# Tuning a minibinder against an mCpol domain-containing protein

The binder covers a mostly helical surface on an mCpol domain-containing protein from Paenibacillus xylanexedens. Aromatic and aliphatic side chains form a hydrophobic patch there, bordered by polar and charged groups.

Target sequence, possibly one domain of the protein: MYEFYIRFDADNIGNKIEHNLLTGKINKAQEIHDTIQSSMLNLREIIKSHEDYVLLMSGCDDILIGTNCKNILEIEKYANFIRLTFQNLSNETLSTGIGKSIIDCLVNLRIAKISGKNIVVK

Starting minibinder, 64 residues: MRRRVSEEKYDRVLRRFIKIAGDYPLGDPDVDVDAMSDEALIELGASLLRRPGPRLAFEALLAQ

Modelled complex:
């Protein structure tokens, strides 16, 4: 049980890979896939190095972390650091939801996705 | 395997990294990297890179 949960989710990656596969651009789809895999690996290592955050779940293009930090402004700054690092590593964007429960952070992630993506919603 | 990174690439990556990380580890969102002397840039970079997370992020950017 944590004070806050943060969910990160890469924007449009599945659709981009599928589009390139459907249009015969296999090398482009491979580049996107490999870049995202490398970027996510780096993010997981960065997160694991921080004492205040716990990596709870990670997939190929998403991450869930928990924290007992109580300062929402500091958490938002950290989430933005992760988001901007991903963008600079991958040229793709990452949407983020922060909440006091897993359900709240998932709702806020959905809000980020429908509000334009590449943002943190708390 | 030893890899050499040009001074130009190192400087470019460090400037990008400071813009990404300047708000978070140091709490200074208004750092103007383009106005900094080389000495100030090196000192700020060294300060940021003492922390494992920022260092890993910088190393990943540098390896691209």
């Amino acid at each position: 049980m944590y004070e806050f949960y943060i969910r990160f989710d890469a924007d449009n990656i599945g659709n981009k890979i599928e589009h390139n596969l459907l249009t015969g651009k296999i090398n482009k789809a491979q580049e996107i896939h490999d870049t995202i895999q490398s970027s996510m690996l780096n993010l997981r290592e960065i997160i694991k190095s921080h004492e205040d955050y716990v990596l709870l779940m990670s997939g190929c293009d998403d991450i869930l972390i928990g924290t007992n930090c109580k300062n929402i402004l500091e958490i938002e700054k950290y989430a933005n650091f992760i988001r901007l690092t991903f963008q600079n590593l991958s040229n793709e964007t990452l949407s983020t939801g922060i909440g006091k429960s897993i359900i709240d952070c998932l709702v806020n992630l959905r809000i980020a996705k429908i509000s334009g993506k590449n943002i943190v919603v708390k | 395997m030893r890899r050499r990174v040009s001074e130009e690439k190192y400087d470019r990556v460090l400037r990008r990294f400071i813009k990404i990380a300047g708000d978070y580890p140091l709490g200074d969102p208004d750092v103007d990297v383009d106005a900094m002397s080389d000495e100030a840039l090196i000192e700020l970079g060294a300060s940021l890179l003492r922390r494992p997370g920022p260092r890993l992020a910088f190393e990943a950017l540098l390896a691209q």

Every structure and binding verdict here comes from computing the interface, not from measuring it.

On binder helix 1, Arg16 hydrogen bonds to target Asn88, Ile20 and Ala21 lie against target Phe81, and Tyr24 hydrogen bonds to target His50. On binder helix 3, the Gly53 backbone hydrogen bonds to target Ser49, while Leu56, Ala57, Ala60 and Leu61 cover the area around target Ile46 and Leu89. Each mutant is made from the incumbent, the best design so far, and compared with it. All substitutions are in the binder.

## The helices facing target Phe81 and Asn88

A57F is predicted to weaken binding greatly. Ala57, on binder helix 3, points its methyl group at target Ile46 and Phe81, and with phenylalanine there the binder cannot be placed reliably. The likely reason is that the space is too shallow for a ring.

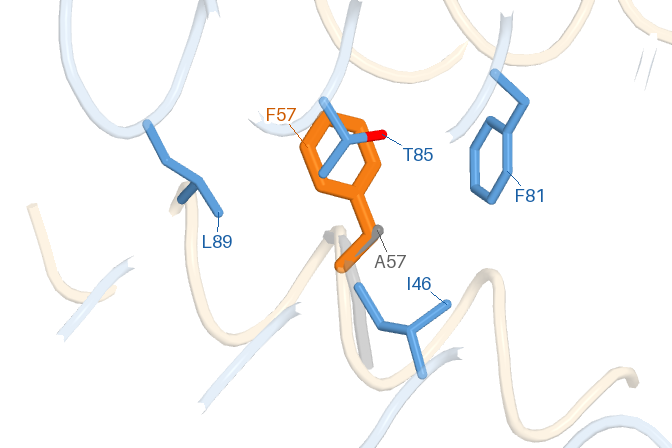
A57F overlaid on the incumbent's pose, with the old side chain gray, the new one orange, and target Ile46, Phe81, Thr85 and Leu89 blue. Here and below, any dashes link polar atoms that lie close in one sampled model; the text goes by what most predictions agree on, which may be fewer bonds.

R16W comes out far behind in the prediction. On helix 1, it trades the flexible, charged side chain that hydrogen bonds to target Asn88 for a bulky indole. No dependable complex emerges, perhaps because tryptophan fits this polar spot poorly.

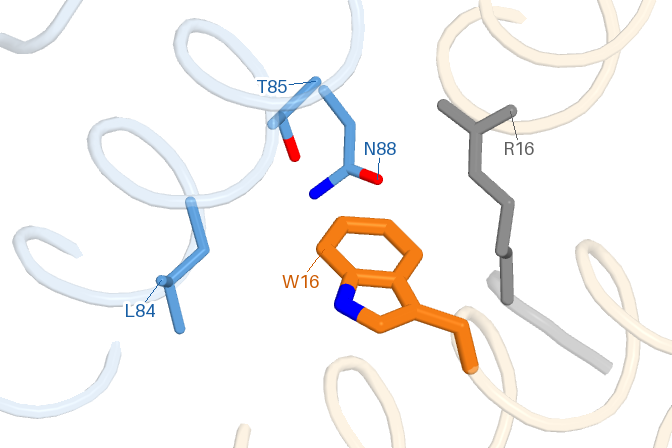
R16W beside target Leu84, Thr85 and Asn88.

I20V+P54V+A60T is strongly disfavored by the calculation. In the incumbent, binder Ile20 rests on target Phe81, Leu84 and Asn88, binder Pro54 grazes that phenylalanine, and binder Ala60 meets target Asn42 and Leu89. The mutant's placement is uncertain, so lost packing at 20, altered backbone preferences at 54 and crowding at 60 all remain possible causes.

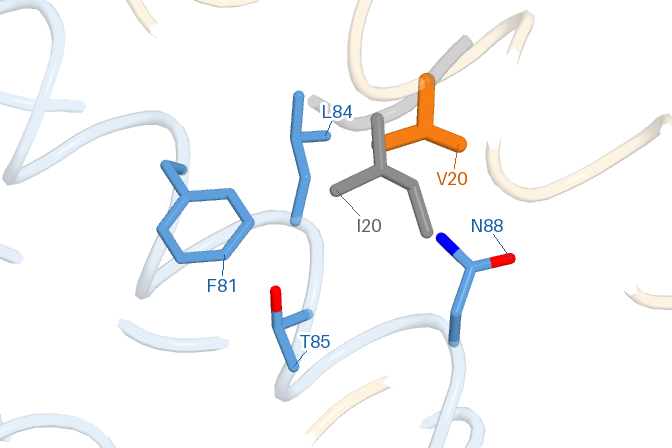
I20V overlaid on the incumbent's pose, near target Phe81, Leu84, Thr85 and Asn88.

## Helix 2 and the helix 1 edge

L44M is predicted to strengthen binding, and this mutant becomes the incumbent. Neither side chain at this helix 2 position keeps contact with the target. Elsewhere, binder Phe17 comes to touch target Phe81 as binder Ala21 and Ala57 leave it, and binder Leu56 loses target Glu45. Methionine may act indirectly, by changing how the binder's helices settle together.

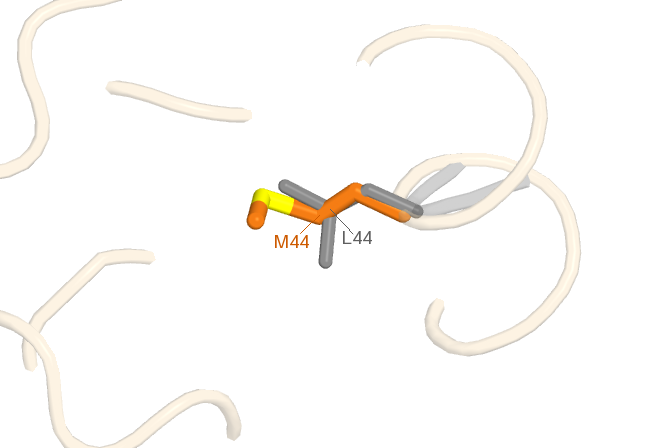
L44M, with no target residue close enough to draw.

D23E+P25Y+I42L comes out ahead in the prediction, and all three substitutions carry forward. On binder helix 1, Tyr25 reaches target Phe81 where proline had no lasting contact, while Glu23 leans on target Lys77 as aspartate did. Binder position 42, on helix 2, stays off the interface. Target Phe81 regains binder Ala21 but loses binder Tyr24, and binder Leu56 recovers target Glu45. The new aromatic pairing is a plausible source of the gain, though it is not tested alone.

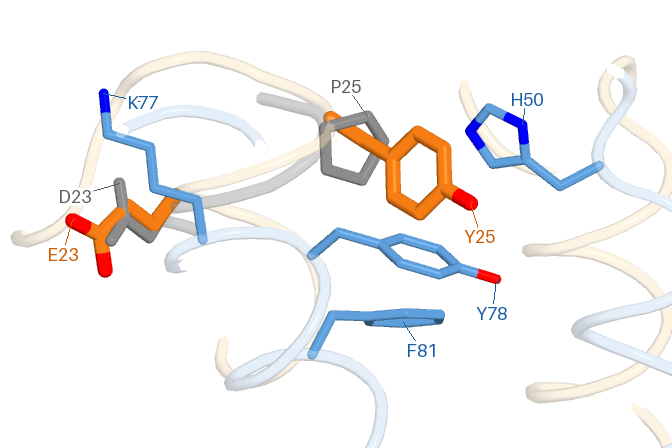
P25Y and D23E with target His50, Lys77, Tyr78 and Phe81.

With Y25M+P52H, predicted binding is much weaker. The binder loses the Tyr25 ring that meets target Phe81, along with a helix 3 proline that only brushes target Ser49. The calculation finds no trustworthy arrangement. Losing aromatic packing could explain that, but the histidine may contribute too.

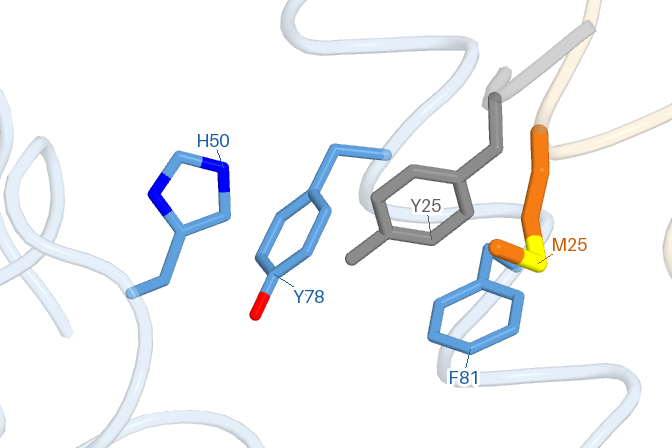
Y25M overlaid on the incumbent's pose, near target His50, Tyr78 and Phe81.

G22A is favored by the calculation and joins the incumbent. Position 22 has no persistent target contact before or after, although binder Ile20 trades target Phe81 and Asn88 for target Thr85. Alanine prefers a helical backbone much more than glycine does, so it may help by steadying helix 1.

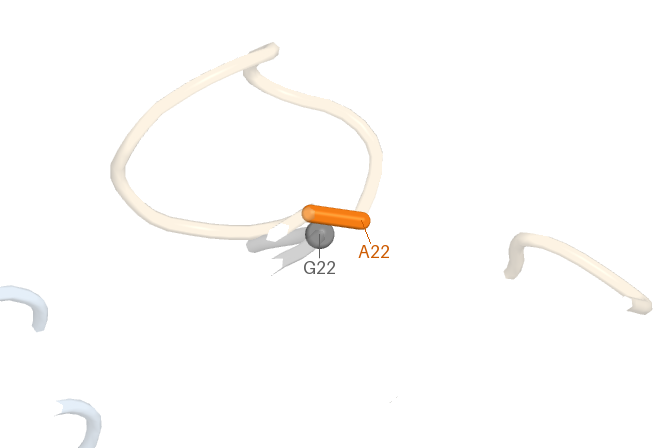
G22A, with no target residue near enough to show.

## Across the hydrophobic patch and its rim

Y24K+P52A+L56V falls far behind in the prediction. In the incumbent, binder Tyr24 hydrogen bonds to target His50 and lies along target Lys77 and Tyr78. Binder Leu56 covers target Glu45 and Ile46, and binder Pro52 hardly reaches target Ser49. The mutant has no reliable binding mode, but replacing a ring with a positive charge beside a target lysine is a reasonable suspect.

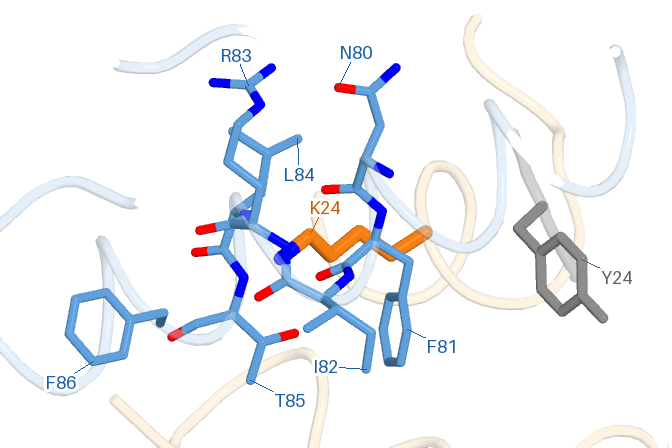
Y24K overlaid on the incumbent's pose, with target residues including Phe81, Leu84 and Thr85.

The calculation heavily disfavors E23D+A57Q+L61E. The replaced residues touch target Lys77, target Ile46, and target Asn88 and Leu89, respectively, and their successors cannot be positioned with confidence. Both helix 3 substitutions put polar groups against hydrophobic surface, where shedding water would probably be costly.

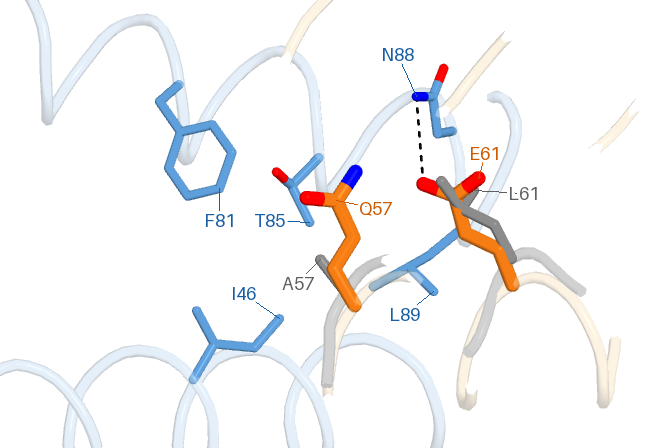
A57Q and L61E with target Ile46, Phe81, Asn88 and Leu89.

R16N+A21V+A60L is predicted to weaken binding sharply. Binder Asn16 hydrogen bonds to target Asn88, which the incumbent's arginine by now merely touches, and binder Val21 keeps the contact with target Phe81. Binder Leu60 retains target Asn42 but trades target Leu89 for Ile46, while binder Ile20 moves from target Thr85 back to Phe81 and Asn88. These contacts do not readily explain so large a loss, though extra bulk at the alanine sites may strain the fit.

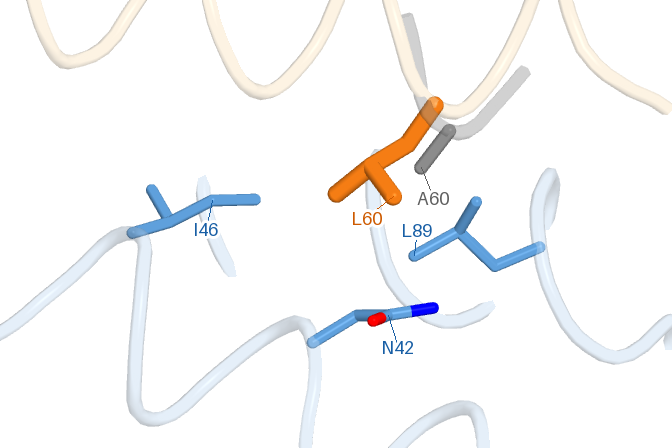
A60L among target Asn42, Ile46 and Leu89.

A57L comes out far behind in the calculation. Alanine here sits against target Ile46, whereas leucine leaves the complex poorly defined. Together with A57F, this single substitution suggests that size is the constraint at 57, even when the replacement is hydrophobic.

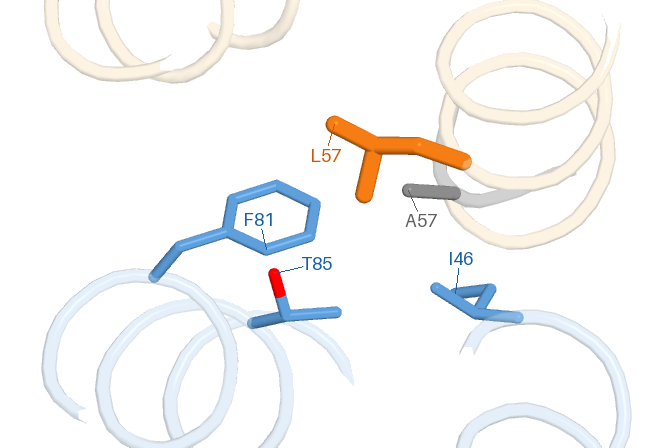
A57L beside target Ile46, Phe81 and Thr85.

For E23L+L56F, the prediction is much weaker binding. Binder Leu23 still touches target Lys77, and binder Phe56 adds target Asn42 to the existing Glu45 and Ile46 contacts. Binder Arg16 regains its hydrogen bond to target Asn88, but binder Ala60 loses target Leu89. Removing the negative charge near the lysine, or wedging a ring under helix 3, may outweigh the added contacts.

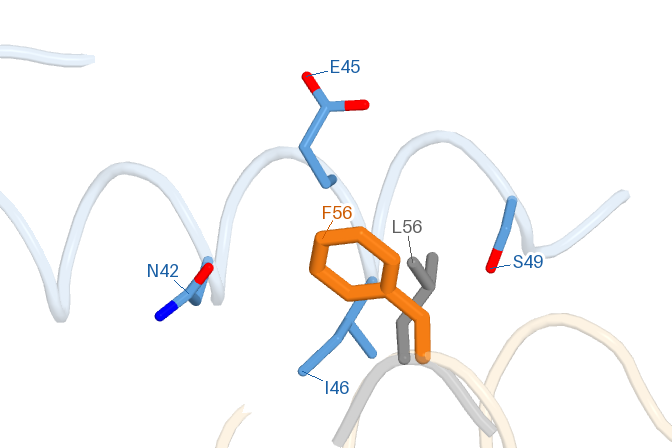
L56F with target Asn42, Glu45, Ile46 and Ser49.

Y24K+A60E is disfavored by a wide margin in the calculation. It removes the tyrosine that engages target His50, Lys77 and Tyr78, and puts a carboxylate where alanine meets target Asn42 and Leu89. No convincing complex results, and either new charge could be responsible.

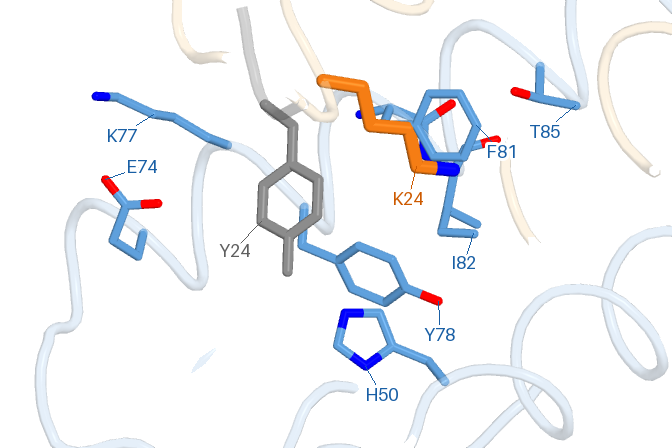
Y24K overlaid on the incumbent's pose, with target residues including His50, Lys77, Tyr78 and Phe81.

## Around target Ser49 and Asn88

I20T+P52K+L56I leaves predicted binding about the same, so the incumbent stays. Binder Thr20 keeps target Leu84, exchanges target Thr85 for Phe81, and hydrogen bonds to target Asn88. Binder Lys52 makes fuller contact with target Ser49 than proline did, and binder Ile56 preserves the contacts with target Glu45 and Ile46. Threonine's methyl and hydroxyl seem to suit this mixed surface, although opposing effects among the three could be cancelling.

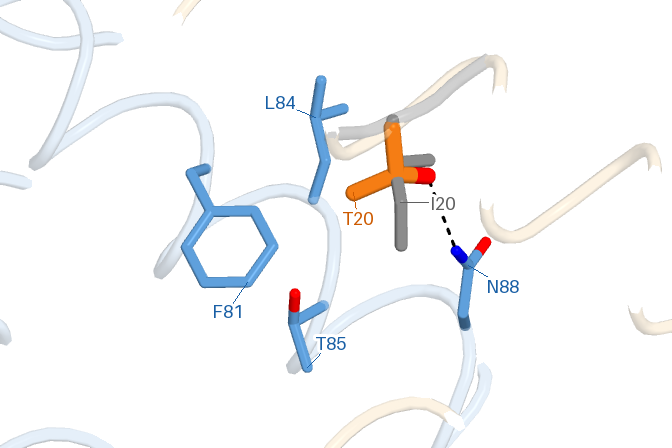
I20T beside target Phe81, Leu84, Thr85 and Asn88.

P52G+Q64K is predicted to weaken binding. Like proline, binder Gly52 only skims target Ser49. At the binder's C terminus, Lys64 still touches target Leu89, but its hydrogen bond goes to the backbone of target Asn88, whereas glutamine's went to that of Leu89. That shift, or glycine loosening helix 3, may account for the loss.

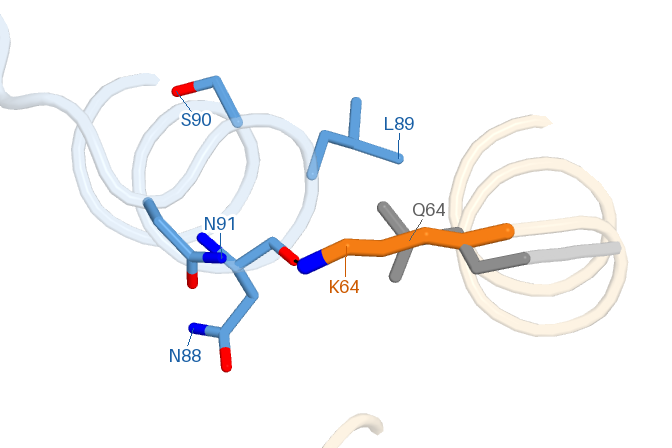
Q64K with target Asn88, Leu89, Ser90 and Asn91.

R16N+I20T+A60R lands far behind in the prediction. Binder Asn16 and Thr20 both gain hydrogen bonds to target Asn88, and the threonine again swaps target Thr85 for Phe81. Binder Arg60 hydrogen bonds to target Asn42 and reaches target Glu45, but gives up target Leu89. The backbone bond from binder Gly53 to target Ser49 also disappears. Since I20T is tolerated in another combination, suspicion falls on the other two, with arginine possibly displacing helix 3.

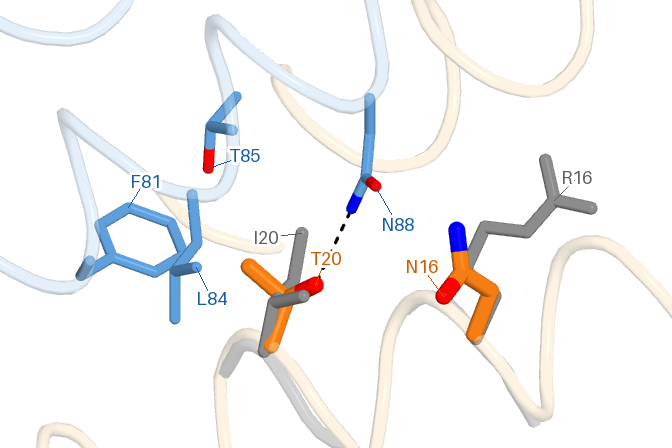
I20T and R16N near target Phe81, Leu84, Thr85 and Asn88.

## Around target Lys77 and Tyr78

Y24R+L56I is strongly disfavored by the calculation. The old side chains meet target His50, Lys77 and Tyr78 from position 24 and target Glu45 and Ile46 from 56, but the mutant cannot be seated reliably. Because L56I kept its contacts in an earlier, neutral combination, arginine is the likelier cause. Like lysine, it sacrifices the ring and brings positive charge toward target Lys77.

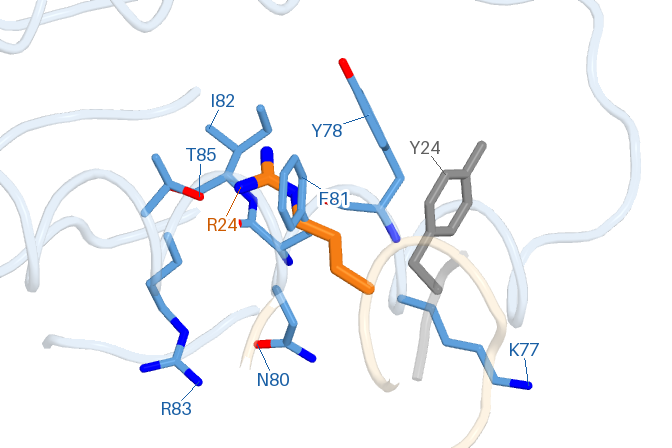
Y24R overlaid on the incumbent's pose, with target residues including Lys77, Tyr78 and Phe81.

A21I+E23D+Y25F brings a large drop in predicted binding. In the incumbent, binder Ala21 and Tyr25 both meet target Phe81, and binder Glu23 meets target Lys77. With the mutant's orientation unresolved, crowding by isoleucine is plausible but cannot be separated from the shorter acid or the missing hydroxyl.

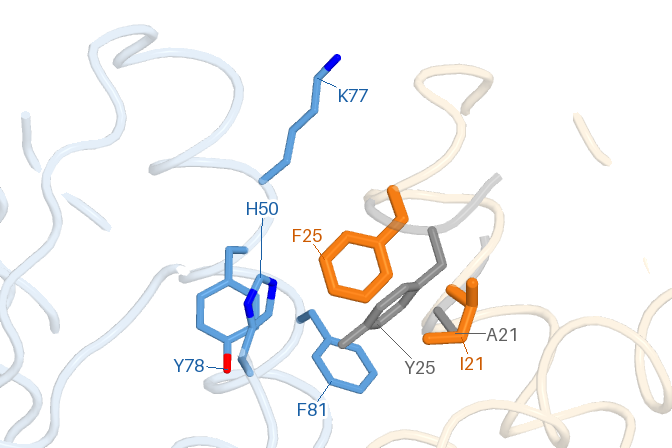
Y25F and A21I overlaid on the incumbent's pose, near target His50, Lys77, Tyr78 and Phe81.

E23D+V33A comes out ahead in the prediction and becomes the incumbent. Binder Asp23 keeps the contact with target Lys77 and adds a salt bridge to it, while loop position 33 has no stable target contact either way. Binder Ile20 returns from target Thr85 to Phe81 and Asn88, and binder Ala21 loses target Phe81. The shorter acid may position its charge better, though V33A could share the credit. The result also suggests that the earlier losses involving E23D owe more to its companions.

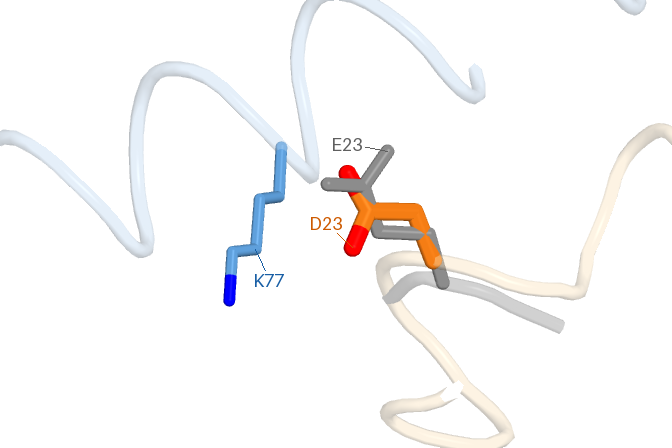
E23D beside target Lys77.

## What the target surface asks of a binder

This incumbent is the best design overall, predicted to bind far more strongly than the start. It carries G22A+P25Y+V33A+I42L+L44M, with position 23 back at its original aspartate.

Final sequence: MRRRVSEEKYDRVLRRFIKIAADYYLGDPDVDADAMSDEALLEMGASLLRRPGPRLAFEALLAQ

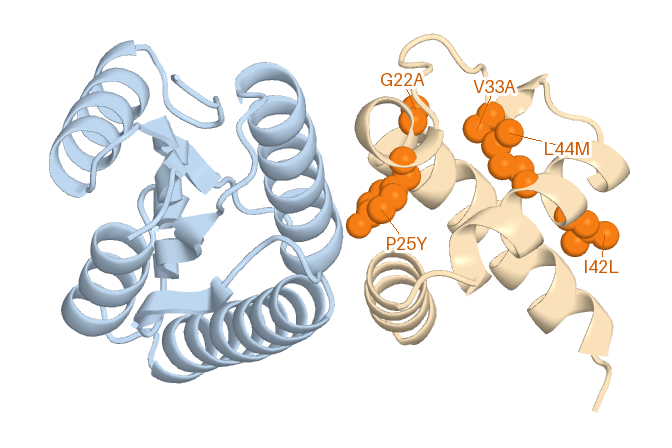
The final complex, with the target pale blue, the binder pale orange, and side chains that differ from the start as orange spheres.

On binder helix 1, the predictions favor hydrophobic and aromatic cover for target Phe81, supplied by binder Phe17, Ile20 and Tyr25, with threonine tolerated at 20 in one combination. They also favor tyrosine at 24, for its packing and its hydrogen bond to target His50, and an acid at 23 facing target Lys77.

On binder helix 3, they favor medium aliphatic side chains at 56 and 61, over target Ile46 and Leu89, with alanines at 57 and 60. Hydrogen bonds from binder Gly53 and Gln64 flank this patch. Modest substitutions away from the interface can also improve predicted binding, as L44M and G22A each show.

The clearest things to avoid are bulk at 57 and tryptophan at 16, both disfavored as single substitutions. The predictions also count against positive charge at 24, larger residues at 21 or 60, a ring at 56 and an acid at 61, although that evidence comes only from mutants with several substitutions.